# Mutating a nanobody against a polyhydroxyalkanoic acid system protein

The starting design is a 119-residue nanobody that sets its three binding loops against a polyhydroxyalkanoic acid system protein from Pseudomonadota. All structures and outcomes here are computed predictions, with no experimental check.

Target: MATIPFDVPHSLGRDEARARIQAGLPKLAEHIPGGGTVSDHWTGTDALTLTIIAMGQSVEAKMDIEDTRIAGTVKVPMMLSMMSGPIADFVKTSAEKMLAKPAA

Starting nanobody: EVQLVESGGGLVQPGGSLRLSCAASGFLSDKYLLSWVRQAPGKGLEWVSYILEKMGLFNYADSVKGRFTISRDNSKNTLYLQMNSLRAEDTASYYCARMPLFGFKPGVWGQGTLVTVSS

Predicted complex (target, then binder):
């Protein structure tokens, strides 16, 4: 397993950031290059674990939602190690885009 | 079915530039990773650059950052790699690929184009 940290700064406060992430989760799978599914698990009020499943492989992303950032990690199986950069970038950018869109 | 054909490789001196093209002959969705991958003689595959245009996501290997630029022209269904300040270490076969996020198979790959950087 390769573990890649990422950090997404924001100025929303954790309650608004959490609301935006929660509102964006149902659409995440639609953006997976080549398709896939997403399972989300809130392990605490502001702690989220995502499991992204495609092609018989799974990738785990953990996010801690803080007042001024989301601190996260992506765990990539060694079989996917060449793709670890794009996978981590996809997760980070997905979080950035969710935070940019009001939960309304 | 998508087919990818690379062109623009050749012999170039260190410090020179080349632009690689990857022409697609089928559906080239903005929902796939479009990538350049290279293989130096006797070495494994090295991922050079990718674009996921729908998300505005572009990135490069550290070894080529600041020297190479990936781009796409949707009107010509073509992916490009602009390579500047070429070094001997950039000598490789360069492949264009359309890939899912999770690995190379069932990705679509071109045949490759050889770039040789030599005096």
């Amino acid at each position: 397993m390769a573990t890649i940290p990422f950090d997404v700064p924001h100025s929303l406060g954790r309650d608004e950031a959490r609301a935006r992430i929660q509102a964006g989760l149902p659409k995440l799978a639609e953006h997976i290059p080549g398709g896939g599914t997403v399972s989300d698990h809130w392990t605490g009020t502001d702690a989220l674990t995502l499991t992204i499943i495609a092609m018989g492989q799974s990738v785990e992303a953990k996010m801690d939602i803080e007042d001024t950032r989301i601190a996260g990690t992506v765990k990539v199986p060694m079989m996917l190690s060449m793709m670890s950069g794009p996978i981590a970038d996809f997760v980070k950018t997905s979080a950035e885009k969710m935070l940019a869109k009001p939960a309304a | 079915e998508v087919q990818l054909v690379e062109s623009g490789g050749g012999l170039v001196q260190p410090g020179g530039s080349l632009r690689l093209s990857c022409a697609a002959s089928g559906f080239l969705s903005d929902k796939y990773l479009l990538s350049w991958v290279r293989q130096a003689p006797g070495k494994g595959l090295e991922w050079v650059s990718y674009i996921l245009e729908k998300m505005g996501l572009f990135n490069y290997a550290d070894s080529v950052k600041g020297r190479f630029t990936i781009s796409r022209d949707n009107s010509k269904n073509t992916l490009y790699l602009q390579m500047n300040s070429l070094r001997a270490e950039d000598t490789a076969s360069y492949y264009c690929a359309r890939m899912p996020l999770f690995g190379f198979k069932p990705g679509v790959w071109g045949q490759g184009t050889l770039v040789t950087v030599s005096s």

Residues are numbered sequentially along each chain, not by an antibody scheme. CDR1 lies along the target's P33–G34 loop, and CDR2 covers the helical surface from P86 to K97. CDR3 reaches a largely hydrophobic patch where the target's strands, loops and helices meet. Each mutant is compared with the template, the best design so far.

## F102H

Problem: The nanobody's F102, in CDR3, nestles among the target's I52, I53, A54, Q57, V59, L80 and I87. Can histidine take its place?

Solution: F102H is predicted to impair binding severely. The model finds no reliable pose, probably because a polar ring suits these greasy surroundings poorly.

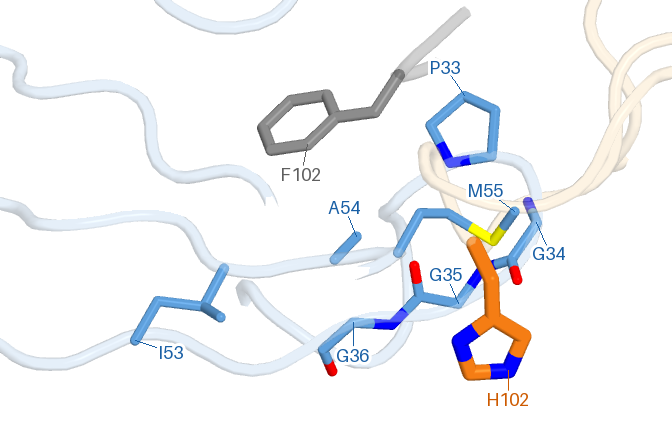
F102H overlaid on the earlier pose near target P33, I53, A54 and M55, with the old side chain gray, the new one orange and target residues blue. Dashes in these pictures mark polar contacts in a single prediction; the text counts only contacts that most of the models share.

## F102N

Problem: What about asparagine in the same hydrophobic pocket?

Solution: This is a large predicted loss, again without a convincing pose. The small amide likely underfills the pocket and gives up water for little in return.

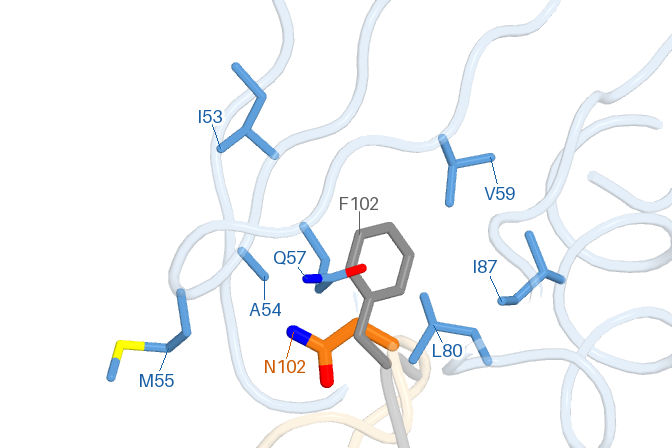
F102N with target I53, A54, Q57, V59, L80 and I87.

## Y50T

Problem: In CDR2, Y50 rests against the target's P86 and D89 and hydrogen-bonds to D89. Will threonine, which also has a hydroxyl, serve?

Solution: The mutant is far less likely to bind, by the model, which cannot place it with confidence. Threonine is probably too short to reach tyrosine's partners.

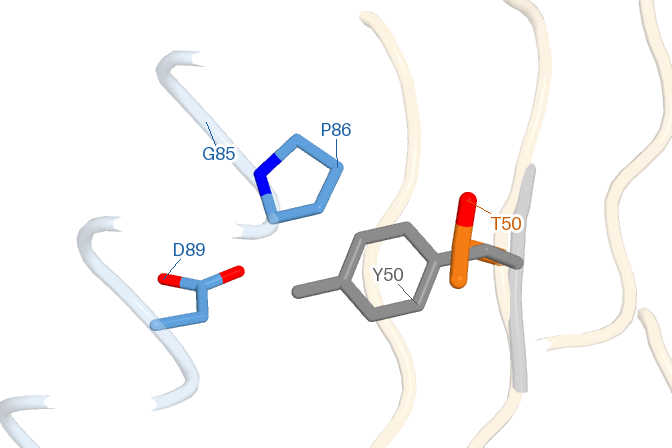
Y50T overlaid on the earlier pose, beside target G85, P86 and D89.

## L101V

Problem: CDR3's L101 contacts the target's I32, P33, P86, I87 and F90, and its backbone hydrogen-bonds to that of P33. What does a shorter side chain do?

Solution: L101V underperforms in silico. Valine keeps P33, P86 and I87 but loses I32, F90 and the backbone bond, although framework W47 gains contact with target M82. Leucine's extra reach seems to matter.

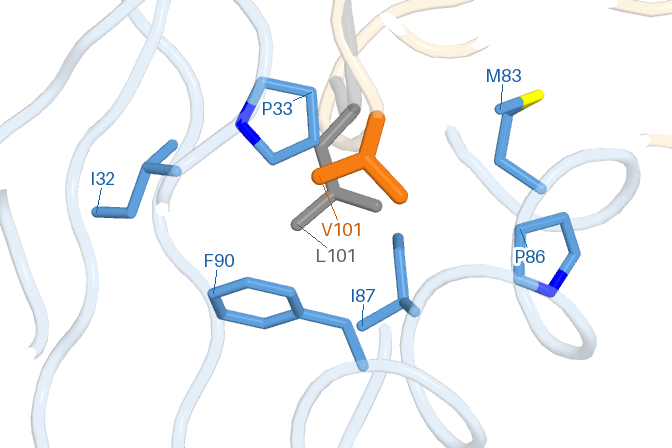
L101V among target I32, P33, P86, I87 and F90.

## K54S

Problem: K54 in CDR2 only grazes the target's H31. How does a small, neutral serine compare?

Solution: K54S is predicted to improve binding and becomes the template. Serine makes no lasting target contact, so the benefit may come from removing a flexible, charged side chain that contributed little.

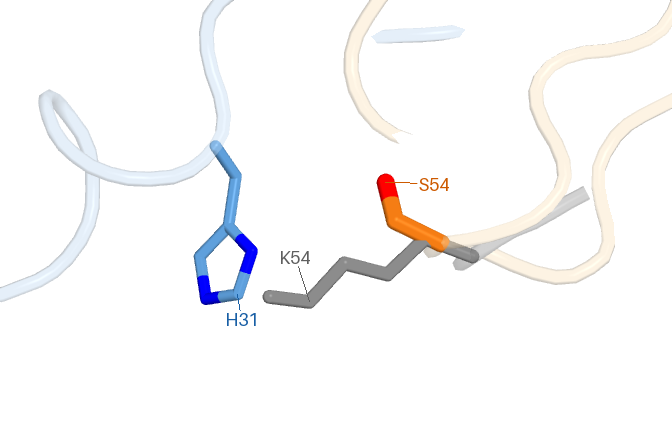
K54S beside target H31.

## Y50F

Problem: The nanobody's Y50 offers a ring to target P86 and a hydrogen bond to D89. Is the ring alone enough?

Solution: Y50F is expected to be a much weaker binder, and no dependable pose emerges. Only the hydroxyl is missing, which suggests that its hydrogen bonding is central. Threonine's result implies that it must also be held at the right distance.

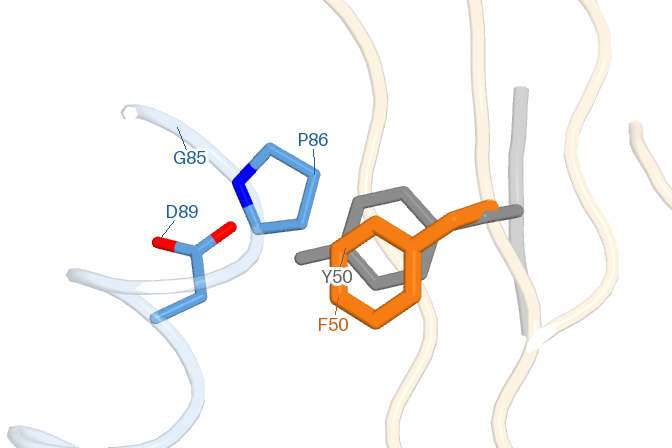
Y50F near target G85, P86 and D89.

## L101F

Problem: L101 sits between the target's I32–P33 loop and the helix carrying I87 and F90. Is there room for phenylalanine?

Solution: The model predicts a large loss. The ring touches target P33, P86, I87 and F90, but the I32 contact and the backbone bond to P33 disappear. The nanobody's K31 and Y32 also release target G34. Despite new contacts elsewhere, the extra bulk seems to unseat the nanobody from this loop.

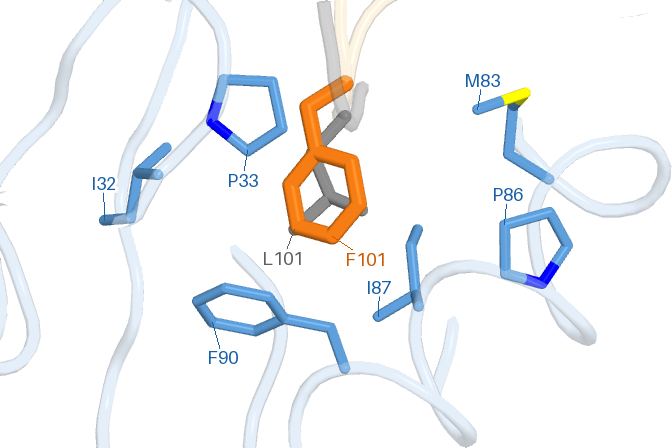
L101F with target I32, P33, P86, I87 and F90.

## G56D

Problem: The nanobody's G56, in CDR2, has no persistent contact with the target. What happens with aspartate here?

Solution: G56D outperforms the template in silico and replaces it. Aspartate makes no steady contact either, so the contacts do not explain the gain. A more favorable charge or a stiffer loop is possible.

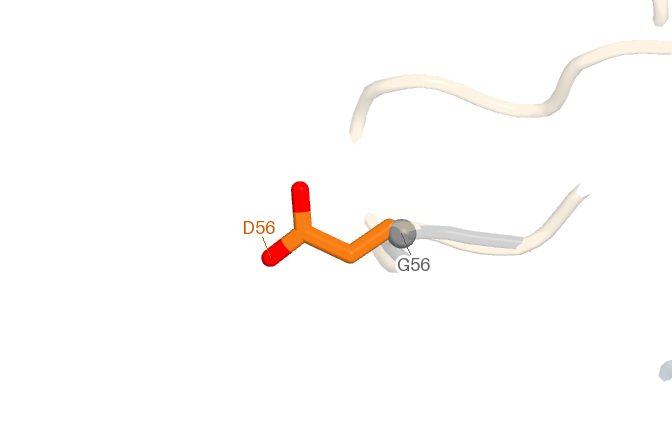
G56D, with no target residue close enough to be drawn.

## P106G

Problem: P106 in CDR3 leans on the target's M55. What if this rigid residue becomes flexible glycine?

Solution: Predicted binding is about the same, and the template stays. Glycine only brushes target M55. Elsewhere, the nanobody's own M55 loses a backbone hydrogen bond to target K97, and its L57 leaves target T93. Proline's packing appears dispensable.

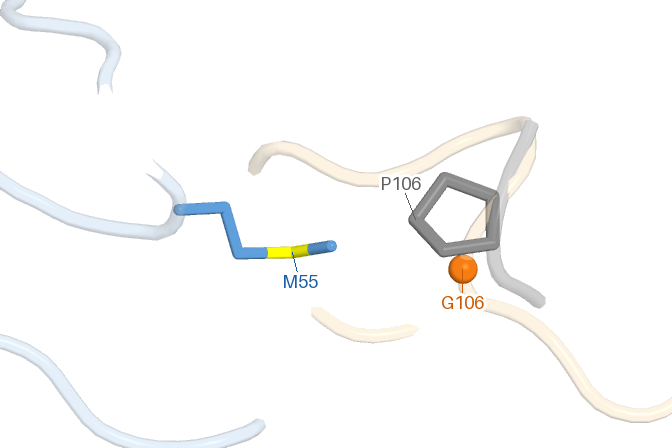
P106G beside target M55.

## P106S

Problem: How does serine fare in place of the same proline, next to target M55?

Solution: P106S is a predicted gain and is carried forward. Serine hardly touches target M55, but the nanobody's D56 now forms a salt bridge with target K97. Its L33 and L52 gain contact with target P86 and F90 respectively, while Y32 loosens from G34. Serine may let the nanobody settle differently without being as floppy as glycine.

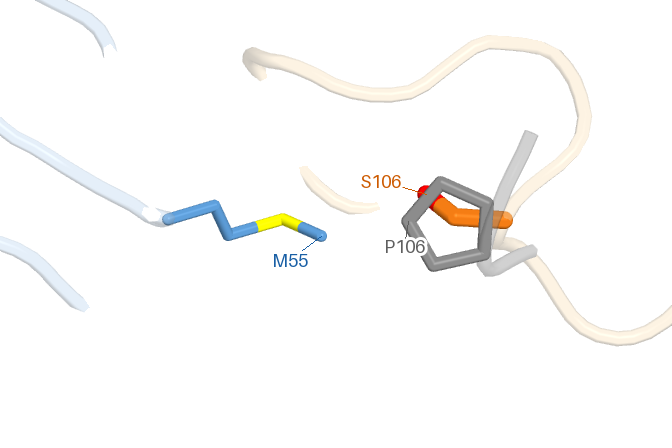
P106S beside target M55.

## L101F on the updated template

Problem: L101 now contacts target I32, P33, I87 and F90 and retains its backbone bond to P33. How does phenylalanine do in this setting?

Solution: It again underperforms by a wide margin in silico. The backbone bond survives this time, but target I32 is lost, as is the salt bridge from D56 to target K97. Valine and both phenylalanine mutants all give up I32, suggesting that the site selects for leucine's shape.

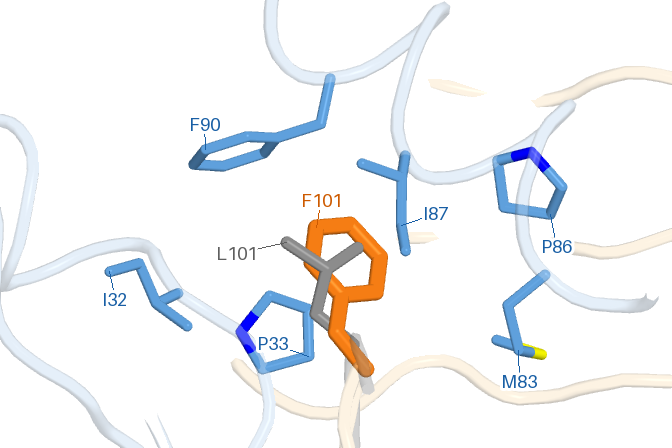
L101F on the updated template, among target I32, P33, P86, I87 and F90.

## Y50D

Problem: Can aspartate stand in for the nanobody's Y50, against target P86 and D89?

Solution: Y50D is much less likely to bind, by the model, and has no trustworthy pose. Aspartate lacks both ring and hydroxyl, and its negative charge may repel D89.

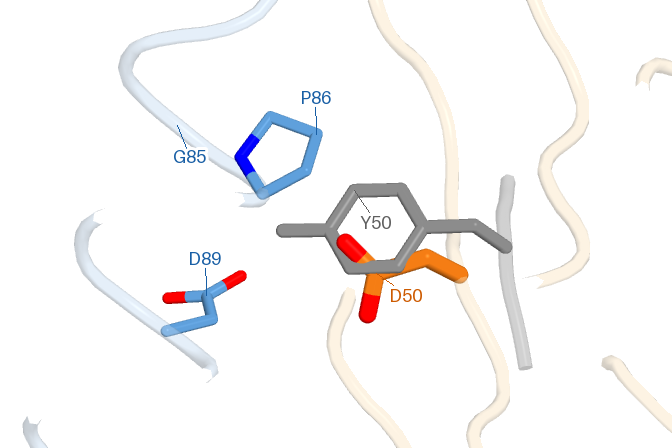
Y50D near target G85, P86 and D89.

## G103Y

Problem: G103 in CDR3 makes only glancing contact with the target's M83. What does a large tyrosine do here?

Solution: G103Y is predicted to impair binding. Tyrosine lies against target M55 and Q57 and hydrogen-bonds to the M55 backbone. Meanwhile the nanobody's Y32 regains target G34 and L33 loses P86. The new contacts may not repay the loss of glycine's backbone freedom right beside F102.

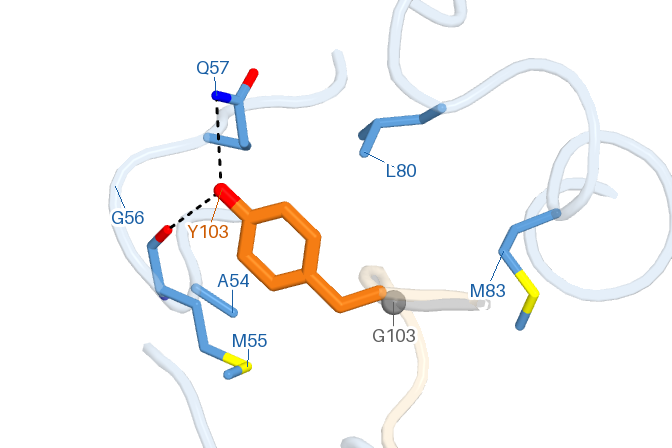
G103Y with target A54, M55, Q57, L80 and M83.

## M99G

Problem: CDR3's M99 rests on the target's M83. What follows from removing its side chain?

Solution: The result is a large predicted loss. Glycine has no stable target contact, and the nanobody's L33, L52 and D56 lose their links to target P86, F90 and K97, respectively. L101 and F102 pick up other contacts. Methionine probably both covers M83 and braces CDR3.

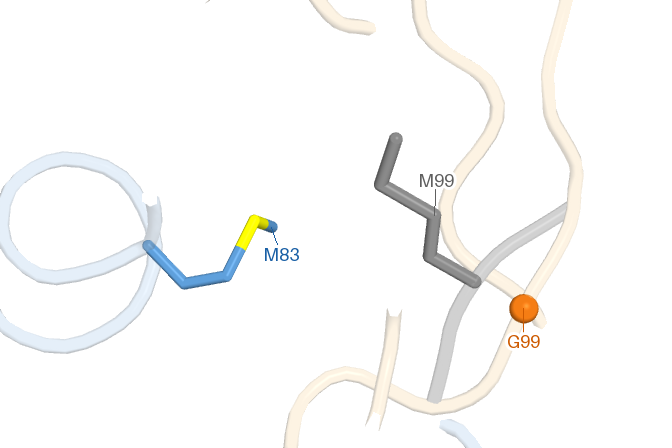
M99G beside target M83.

## Y32L

Problem: In this template, CDR1's Y32 only skims the target's P33 and G34. Does leucine change anything?

Solution: The mutant performs about equally in silico and is not kept. Leucine just brushes P33, and contact with target P86 passes from the nanobody's L33 to L101. The aromatic ring seems to add little.

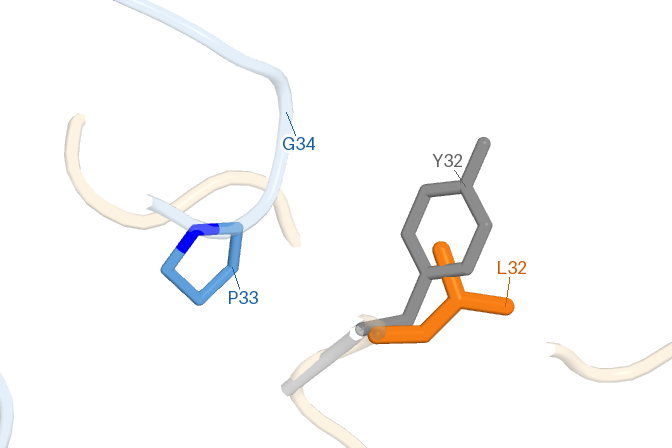
Y32L near target P33 and G34.

## Y32F

Problem: What if Y32, at the edge of target P33 and G34, keeps its ring and drops its hydroxyl?

Solution: Expected binding is essentially unchanged, so the template stands. Phenylalanine holds no regular target contact. Unlike at position 50, the hydroxyl appears unimportant.

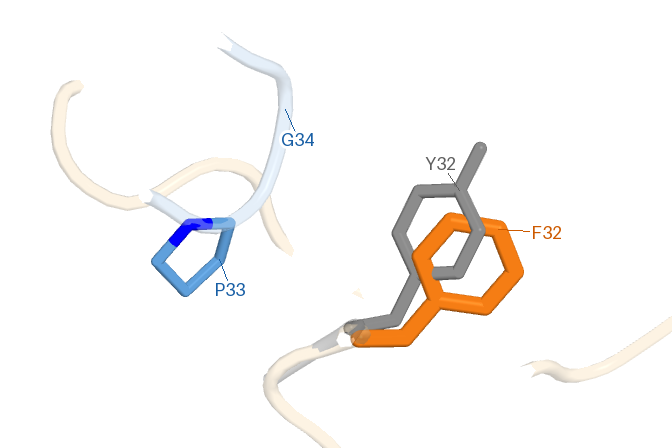
Y32F near target P33 and G34.

## Y32N

Problem: How does small, polar asparagine compare with Y32 and its faint touch on target P33 and G34?

Solution: Y32N is expected to be a stronger binder and becomes the template. Asparagine has no steady target contact, but the nanobody's S54 gains a hydrogen bond to target H31, while L33 leaves P86. Since leucine and phenylalanine made no difference, polarity may suit this peripheral position, though the effect looks indirect.

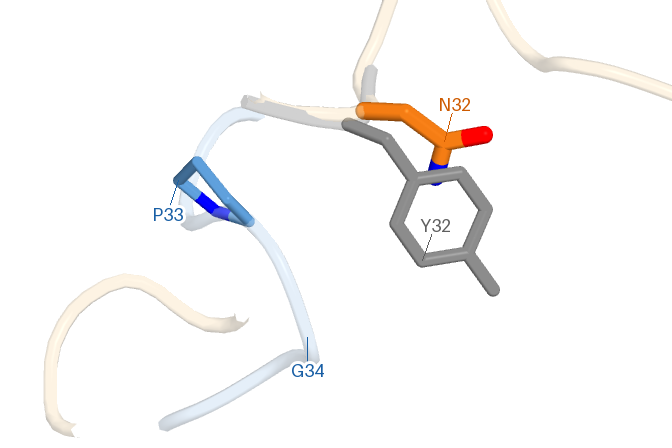
Y32N near target P33 and G34.

## P100G

Problem: P100, just before L101 in CDR3, presses against the target's M55. How does glycine behave here?

Solution: P100G is a predicted loss and is not adopted. Glycine only grazes target P33, G34 and M83. The nanobody also loses hydrogen bonds from Y50 to the target's G85 backbone and from S54 to H31. Proline likely supplies both packing and a rigid base for L101 and F102.

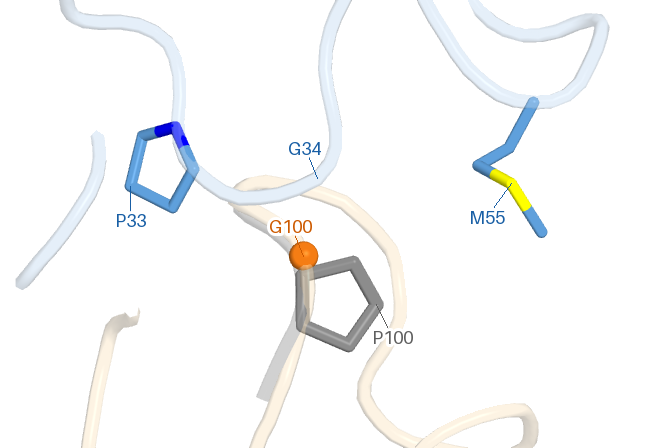
P100G with target P33, G34 and M55.

## The final design

The best design carries Y32N, K54S, G56D and P106S. It is predicted to be a much stronger binder than the start, and its interface is modelled with confidence.

Final nanobody: EVQLVESGGGLVQPGGSLRLSCAASGFLSDKNLLSWVRQAPGKGLEWVSYILESMDLFNYADSVKGRFTISRDNSKNTLYLQMNSLRAEDTASYYCARMPLFGFKSGVWGQGTLVTVSS

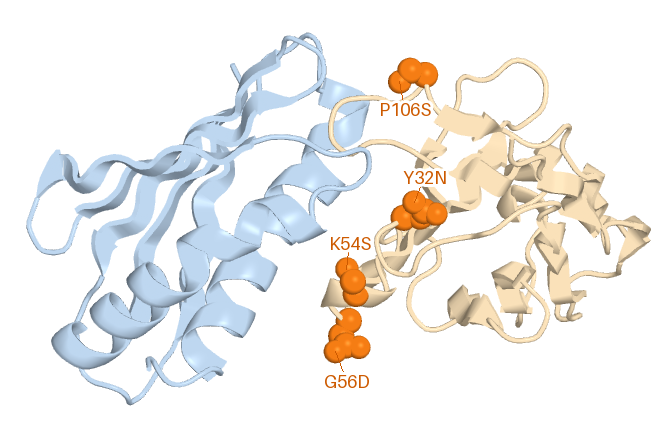
The final complex, with the target pale blue, the nanobody pale orange and side chains that differ from the start as orange spheres.

## What this target wants

The predictions favor a closely fitted hydrophobic CDR3. That means phenylalanine at 102 for the pocket around target I52, V59, L80 and I87, and leucine at 101 between target I32 and F90. Methionine at 99 covers target M83 and proline at 100 meets target M55, while glycine is preferred to tyrosine at 103.

In CDR2, they favor tyrosine at 50, whose ring meets target P86 and whose hydroxyl can reach D89 and the G85 backbone. The nanobody's L52, M55, L57 and N59 also line this helix, though they were not varied.

The predicted gains come from small polar or acidic residues around that core: N32, S54, D56 and S106. In the final model, S54 pairs with target H31 and D56 with target K97.

By the model, the changes to avoid are polar residues at 102, smaller or bulkier ones at 101, glycine at 99 or 100, and loss of either the reach or the hydroxyl of Y50.